# Tuning a minibinder against a Mucilaginibacter acetyltransferase

The target is ribosomal-protein-alanine N-acetyltransferase from Mucilaginibacter: MLNLPPYNEFPELQYDNIIMRQISTTDIANIIDICVYDGKWAVTAHDAQEILNKIDKDYQDGNSIHWGIVDIGKNIIVGSCGYYRGFDNDTGEMGFILKSEFRGKGYMLTAVNLAANYGLMDIGLKKVIAITSNRNIKTKNLLSRAGFEIDRVLADEDIQYKYC

The starting design is a 72-residue minibinder: MTFEELLEEKAREVLEEMEPSPEFLEALGKLIDKFLDIERNPEIAMSNRELAEIFYNQAKQLAEEFKRRAEQ

Predicted starting complex, target first:
Amino acid sequence: MLNLPPYNEFPELQYDNIIMRQISTTDIANIIDICVYDGKWAVTAHDAQEILNKIDKDYQDGNSIHWGIVDIGKNIIVGSCGYYRGFDNDTGEMGFILKSEFRGKGYMLTAVNLAANYGLMDIGLKKVIAITSNRNIKTKNLLSRAGFEIDRVLADEDIQYKYC
Amino acid sequence: MTFEELLEEKAREVLEEMEPSPEFLEALGKLIDKFLDIERNPEIAMSNRELAEIFYNQAKQLAEEFKRRAEQ
Repeated sequence: MLNLPPYNEFPELQYDNIIMRQISTTDIANIIDICVYDGKWAVTAHDAQEILNKIDKDYQDGNSIHWGIVDIGKNIIVGSCGYYRGFDNDTGEMGFILKSEFRGKGYMLTAVNLAANYGLMDIGLKKVIAITSNRNIKTKNLLSRAGFEIDRVLADEDIQYKYC
Repeated sequence: MTFEELLEEKAREVLEEMEPSPEFLEALGKLIDKFLDIERNPEIAMSNRELAEIFYNQAKQLAEEFKRRAEQ
């Protein structure tokens, strides 16, 4: 039995120098370039607000939880990570993106570990998956370092990883 | 199918709905190049299928913009 969103309080996660928190309207100016969700990528602040509204609606419906990744002391979002395609079959699909200027600094490895652990331990998922291009060697290496394993090959050079 | 082939398939779907100008074809080519760069972007977990859908939506918006320009 899953402990699905919405929750009384949005769960903030923390490890080391990273806080994962809810993304809000006050973040919009900072996140337009990484504001991508469910087939849409923001071009304008208006687009980003519409995407946040969709994220919130899906959270309220029990189908999504999505965090902004923040470095302690910066109080700005450097990336995002979360679950966005429902939780059918006790499985959560994780998506993530990091701002280009913050890549290679360990932010995403920590965020993925926090989100995967939350999914397994707090939501009660049996499996967490992530999908990326088979050509995206750095993301594949990130997923492996985070403890994901190759699960199966998909169409269009996509590859599915799993974490149990 | 490679990601480039998938983007080309989506681009053909857009082109079937319009009479493309050379300016539009150039803009569409730049959009394809942008998305090919995204596929190789480190520290992103998003499927090629989702990227192609985003590309298709942006290409359709671009086509509508060029149609409006042509009507002026």

The binder lays a short strand, residues 43 to 45, along target Phe96 to Leu98. Its helices reach target Trp41 and a polar patch that includes Ser133, Arg135 and Asp156 to Asp158. All structures and binding effects here come from computer prediction, not laboratory tests.

Every swap is made in the binder, and each trial is compared with the current lead, initially the starting design.

## Trial 1: asparagine 41 to phenylalanine, arginine 49 to methionine

With these swaps, the predicted complex is about as stable as before. Binder Phe41 gives up a hydrogen bond to target Arg103, while binder Met49 gains packing against target Asp156. Neither is kept.

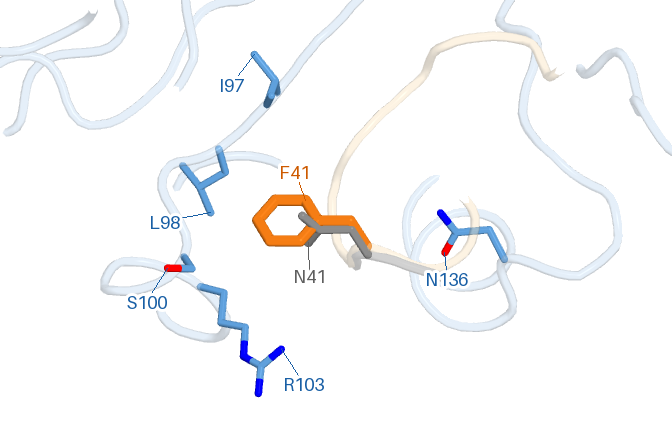
Asparagine 41 to phenylalanine near target Arg103 and Asn136, with the old side chain gray, the new one orange and target residues blue. Each close-up shows one of several predicted models, with close polar atoms joined by dashes; the text follows the consensus of the predictions, so the two can differ.

## Trial 2: leucine 6 to lysine, isoleucine 54 to histidine

Introducing this pair sharply lowers predicted affinity. Binder Lys6 adds a salt bridge to target Asp156, and His54 reaches target Val36 as well as Gly39 to Trp41. More contact need not mean a better fit: a polar ring may sit poorly where isoleucine packed.

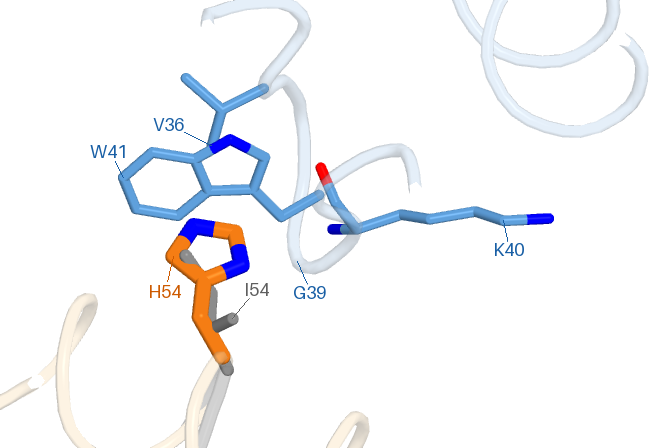
Isoleucine 54 to histidine beside target Val36, Gly39, Lys40 and Trp41.

## Trial 3: glutamate 39 to tryptophan, serine 47 to phenylalanine

Against the current lead, predicted binding is weaker. Binder Trp39 still touches target Arg135 but loses the glutamate's hydrogen bonds to target Ser133 and Asn136. Binder Phe47 adds contact with target Arg85 and Asp158, apparently without compensating.

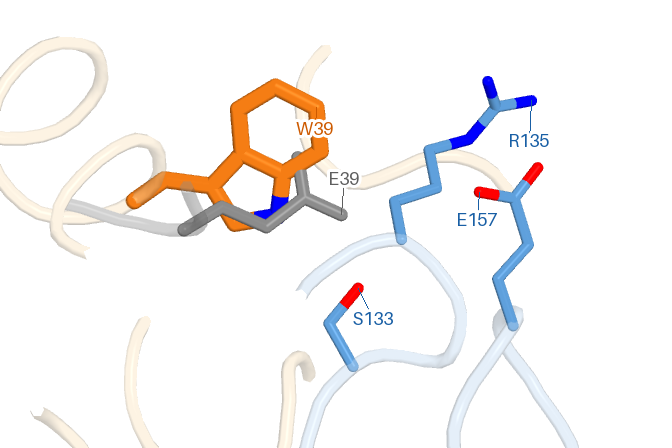
Glutamate 39 to tryptophan near target Ser133, Arg135 and Glu157.

## Trial 4: glutamate 43 to lysine, arginine 49 to alanine

These swaps harm predicted binding. Binder Lys43 still pairs with target Leu98 but loses a backbone hydrogen bond to target Thr139, and its positive charge may be unwelcome beside target Arg103. Binder Ala49 retains its backbone bond to target Asp158.

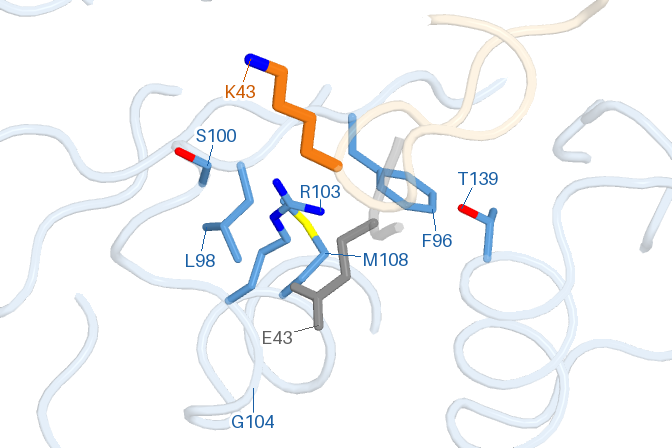
Glutamate 43 to lysine among target Leu98, Arg103 and Thr139.

## Trial 5: isoleucine 38 to phenylalanine, glutamate 39 to histidine

With both changes, the complex is expected to be about equally stable. Binder His39 loses the glutamate's hydrogen bonds and only grazes target Ser133. Binder Phe38 spans target Trp41 and Ile97, perhaps offsetting that loss. The lead stands.

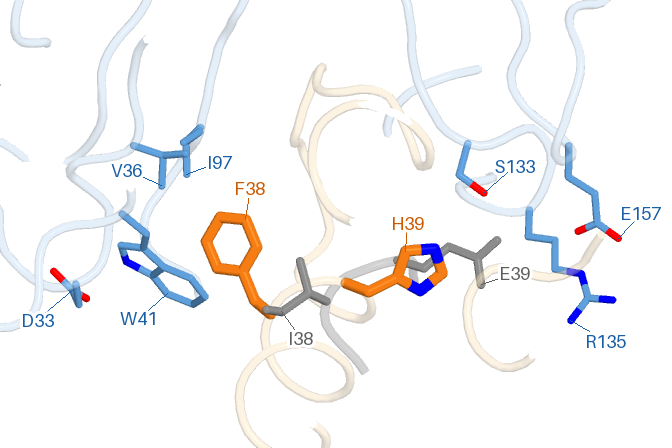
Isoleucine 38 to phenylalanine and glutamate 39 to histidine, with target Trp41, Ile97, Ser133 and Arg135.

## Trial 6: isoleucine 44 to valine, isoleucine 54 to histidine

These swaps greatly lower predicted affinity. Binder Val44 still rests on target Ile97 and adds a backbone bond to target Thr132, while His54 again reaches target Val36. Both large drops so far share this histidine, which makes it a suspect, though it is never tested alone.

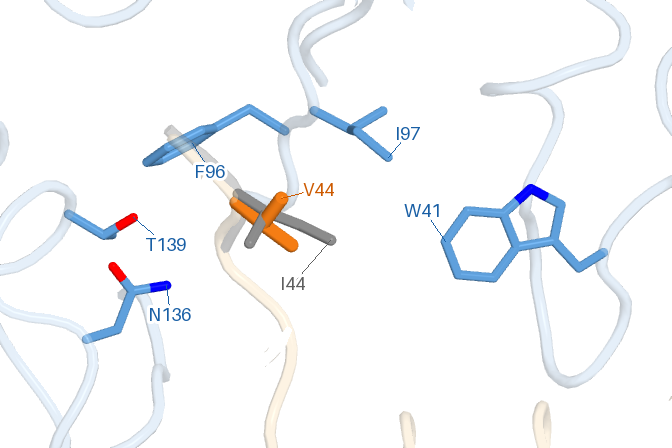
Isoleucine 44 to valine near target Phe96, Ile97 and Thr139.

## Trial 7: glutamate 43 to leucine, asparagine 48 to phenylalanine, leucine 51 to asparagine

This trio is predicted to bind far more weakly than the current lead. The binder cannot be placed reliably, so its new contacts are unknown. Binder Asn48 had hydrogen-bonded to the backbone of target Asp156, which a phenylalanine side chain cannot do, but any of the swaps could be responsible.

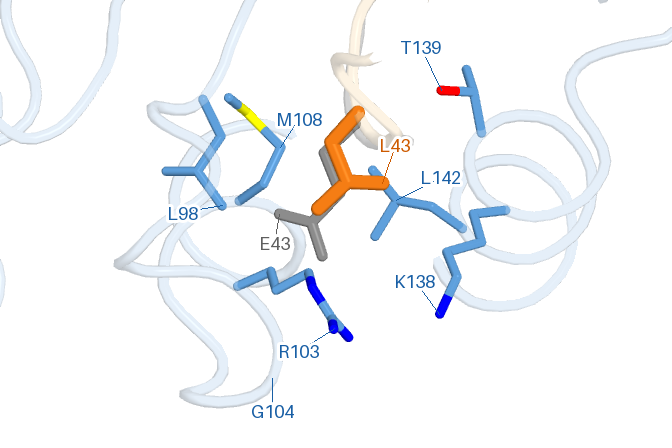
Glutamate 43 to leucine, with target Leu98, Lys138, Thr139 and Leu142.

## Trial 8: leucine 6 to methionine, arginine 40 to glutamate, glutamate 43 to leucine

Predicted binding benefits, and all three swaps carry forward. Binder Leu43 keeps its backbone pairing with target Leu98 and now nestles against target Lys138, Thr139 and Leu142, whose nonpolar parts plausibly suit it. Leucine here is therefore unlikely to explain trial 7 by itself.

Binder Arg40 had little contact, whereas Glu40 forms a salt bridge with target Arg135, as Glu39 now does too. Binder Met6 rests on target Asp156 as leucine did. The credit cannot be divided.

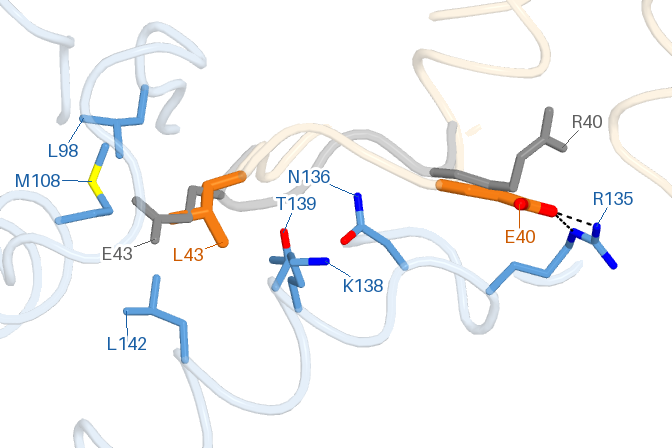
Glutamate 43 to leucine and arginine 40 to glutamate, with target Leu98, Arg135, Lys138 and Leu142.

## Trial 9: glutamate 39 to tyrosine, glutamate 40 to arginine

With these swaps, the modelled complex is less stable. Binder Tyr39 merely leans on target Arg135, and binder Arg40 finds no lasting partner. Losing the salt bridges to that target arginine is a likely cause.

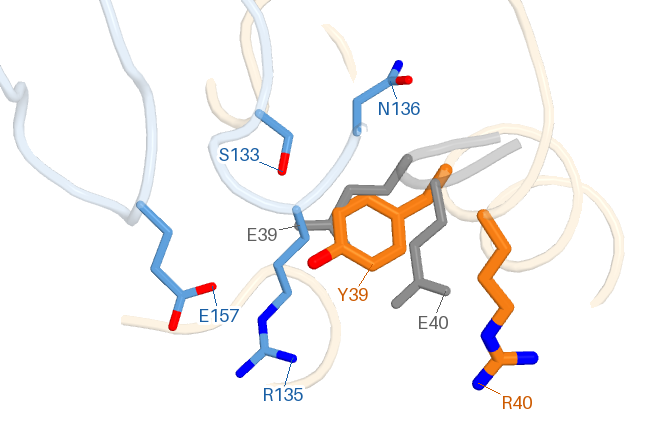
Glutamate 39 to tyrosine and glutamate 40 to arginine near target Ser133 and Arg135.

## Trial 10: proline 42 to glycine, arginine 49 to serine

Introducing this pair raises predicted affinity, and it joins the current lead. Binder Gly42 keeps proline's backbone bonds to target Asn136 and Thr139, while position 49 remains peripheral. Nearby, binder Asn41 gains a backbone bond to target Arg103, and Leu43 reaches target Met108. Glycine's flexibility may let the strand settle, although binder Glu40 loses packing against target Arg135.

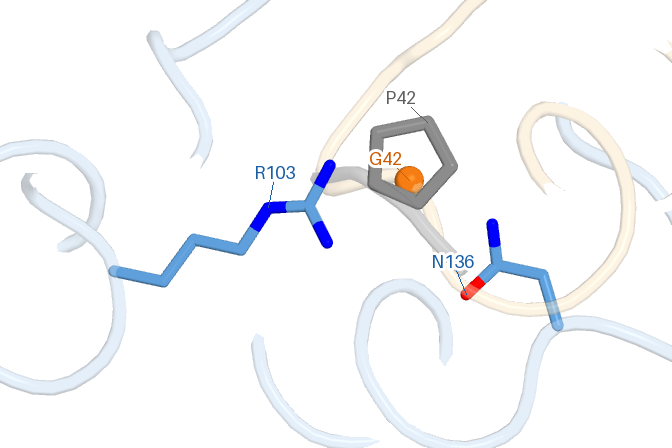
Proline 42 to glycine near target Arg103 and Asn136.

## Trial 11: isoleucine 38 to leucine, leucine 51 to methionine

Against the current lead, predicted binding is roughly equivalent. Binder Leu38 covers target Trp41 as isoleucine did, and Met51 loses only a glancing contact with that ring. Neither swap is adopted.

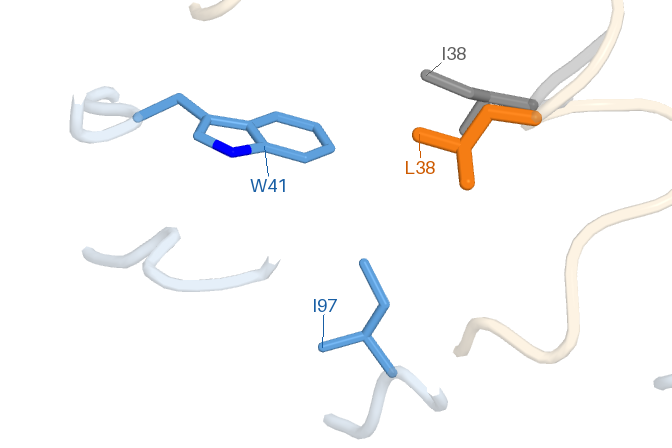
Isoleucine 38 to leucine beside target Trp41 and Ile97.

## Trial 12: serine 49 to aspartate, glutamate 50 to arginine

These swaps make little difference to predicted binding, and the lead stands. Binder Arg50 loses glutamate's hydrogen bond to target Tyr84 and salt bridge with target Arg85. Like charges now meet there, and between binder Asp49 and target Asp158. Despite small gains elsewhere, the contacts do not explain this tolerance.

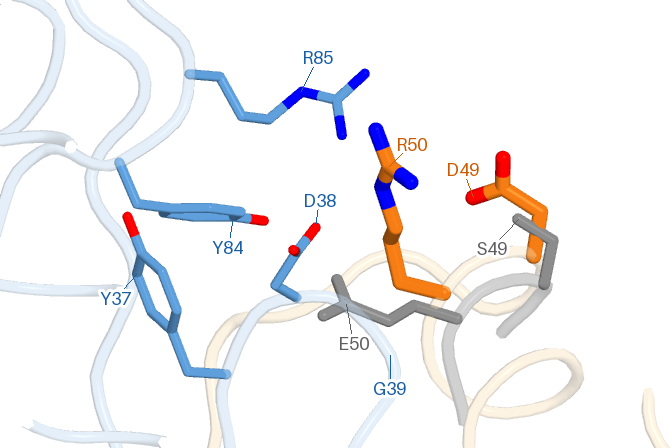
Serine 49 to aspartate and glutamate 50 to arginine, with target Gly39, Tyr84 and Arg85.

## Trial 13: glutamate 39 to lysine, leucine 43 to phenylalanine, isoleucine 44 to valine

With this trio, the predicted complex is much less stable. Binder Lys39 trades a salt bridge with target Arg135 for one with target Asp158, and Val44 loses packing against target Ile97. Binder Phe43 keeps leucine's contacts and adds target Arg103, but may crowd the space. Each could contribute.

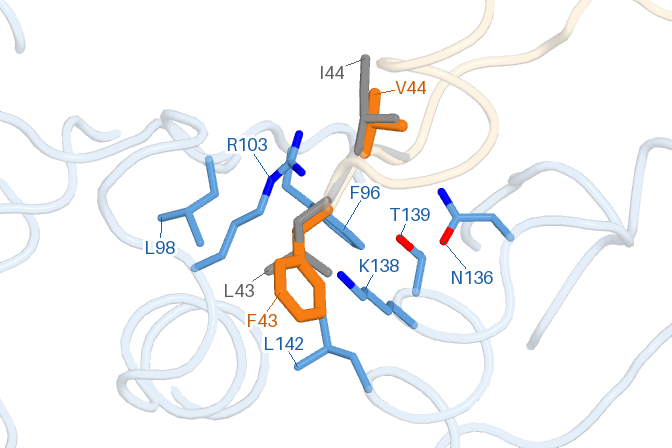
Leucine 43 to phenylalanine and isoleucine 44 to valine, with target Phe96, Leu98 and Leu142.

## Trial 14: glutamate 39 to tyrosine, methionine 46 to leucine

These swaps lower predicted affinity. Binder Tyr39 hydrogen-bonds to target Glu157, but neither it nor binder Glu40 forms a salt bridge with target Arg135. Branched Leu46 keeps the binder's backbone pairing with target Ile131 yet misses target Val36, which the longer methionine reached.

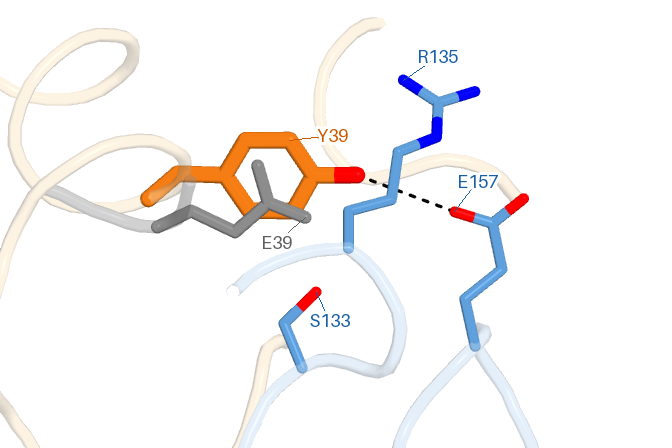
Glutamate 39 to tyrosine among target Ser133, Arg135 and Glu157.

## Trial 15: methionine 6 to tyrosine, isoleucine 38 to phenylalanine, glutamate 40 to aspartate

Against the current lead, predicted binding is far weaker. Yet binder Tyr6 adds a hydrogen bond to target Asp156, Phe38 reaches target Ile97, and Asp40 preserves the salt bridge with target Arg135. The contacts offer no explanation.

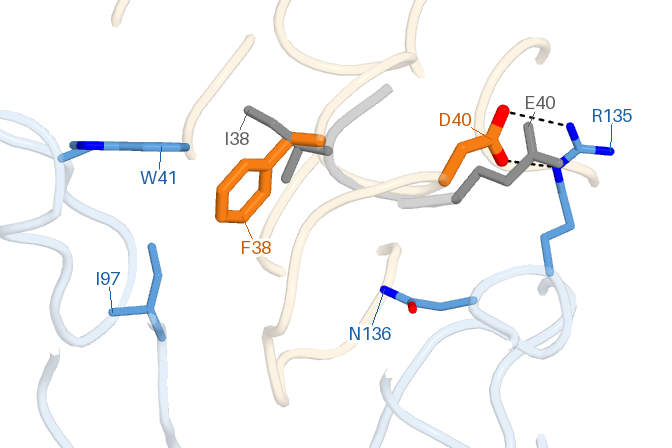
Isoleucine 38 to phenylalanine and glutamate 40 to aspartate, with target Trp41, Ile97 and Arg135.

## Trial 16: isoleucine 38 to valine, isoleucine 54 to alanine

This pair helps predicted binding and becomes part of the current lead. Both smaller side chains still touch target Trp41, and binder Ala54 forms a backbone-to-backbone hydrogen bond with target Gly39. Binder Phe35 and Glu53 also meet this target loop, suggesting that less bulk lets the helices approach more closely.

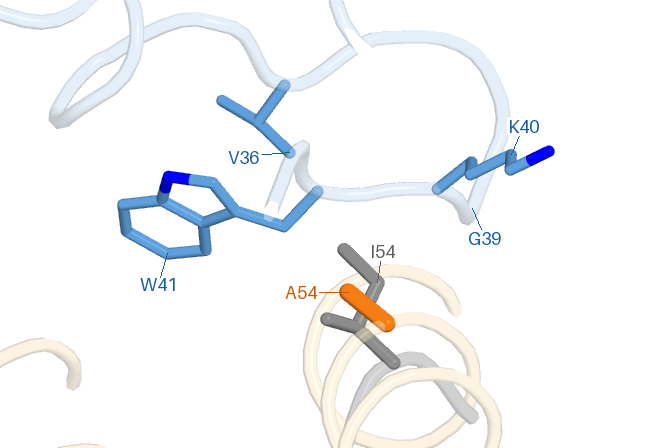
Isoleucine 54 to alanine beside target Gly39, Lys40 and Trp41.

## Trial 17: glutamate 40 to glutamine, serine 47 to valine, alanine 54 to glutamine

With these swaps, the modelled complex is much less stable. Neutral Gln40 cannot keep the binder's salt bridge to target Arg135, and the larger Gln54 loses the backbone bond to target Gly39. Binder Val47 packs against target Ile131, apparently too little compensation.

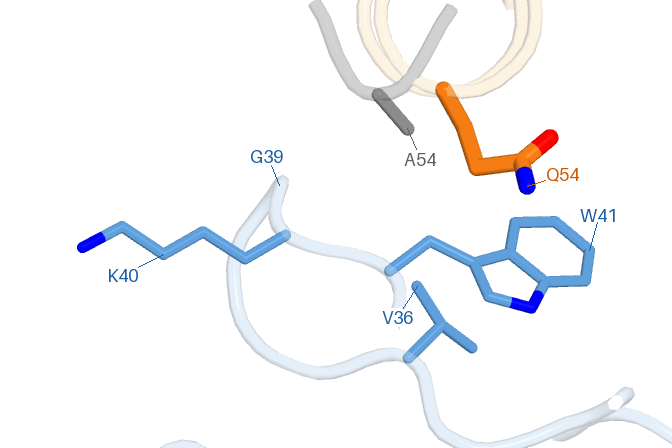
Alanine 54 to glutamine beside target Val36, Gly39 and Trp41.

## The resulting design

The best design comes from trial 16 and carries the swaps of trials 8, 10 and 16: MTFEEMLEEKAREVLEEMEPSPEFLEALGKLIDKFLDVEENGLIAMSNSELAEAFYNQAKQLAEEFKRRAEQ

It is predicted to bind far better than the starting design, with a confidently modelled interface.

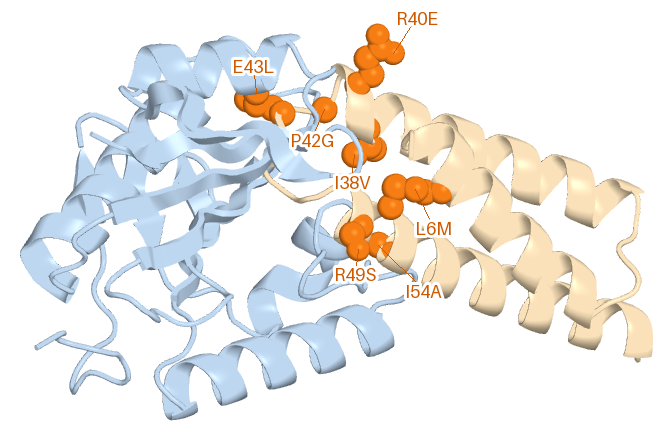
The final complex, with the target pale blue, the binder pale orange and the changed side chains as orange spheres.

## What this target wants

Because swaps came in groups, these preferences are inferences. The predictions favor a binder whose backbone pairs with target Leu98, Phe96 and Ile131 through positions 43, 45 and 46. Around that anchor, they favor flexible Gly42, Leu43 against target Met108 and Leu142, Ile44 on target Ile97, and Met46 reaching target Val36.

They also favor glutamates at binder positions 39 and 40, facing target Arg135, and small nonpolar side chains at 38 and 54 against target Trp41. Binder Asn48 is worth keeping for its hydrogen bond to target Asp156, while positions 49 and 50 appear tolerant.

In the binder, the predictions argue against histidine or glutamine at 54, lysine or phenylalanine at 43, valine at 44, and lysine, tyrosine or tryptophan at 39. Each appears only in designs predicted to bind more weakly, even when it adds contacts.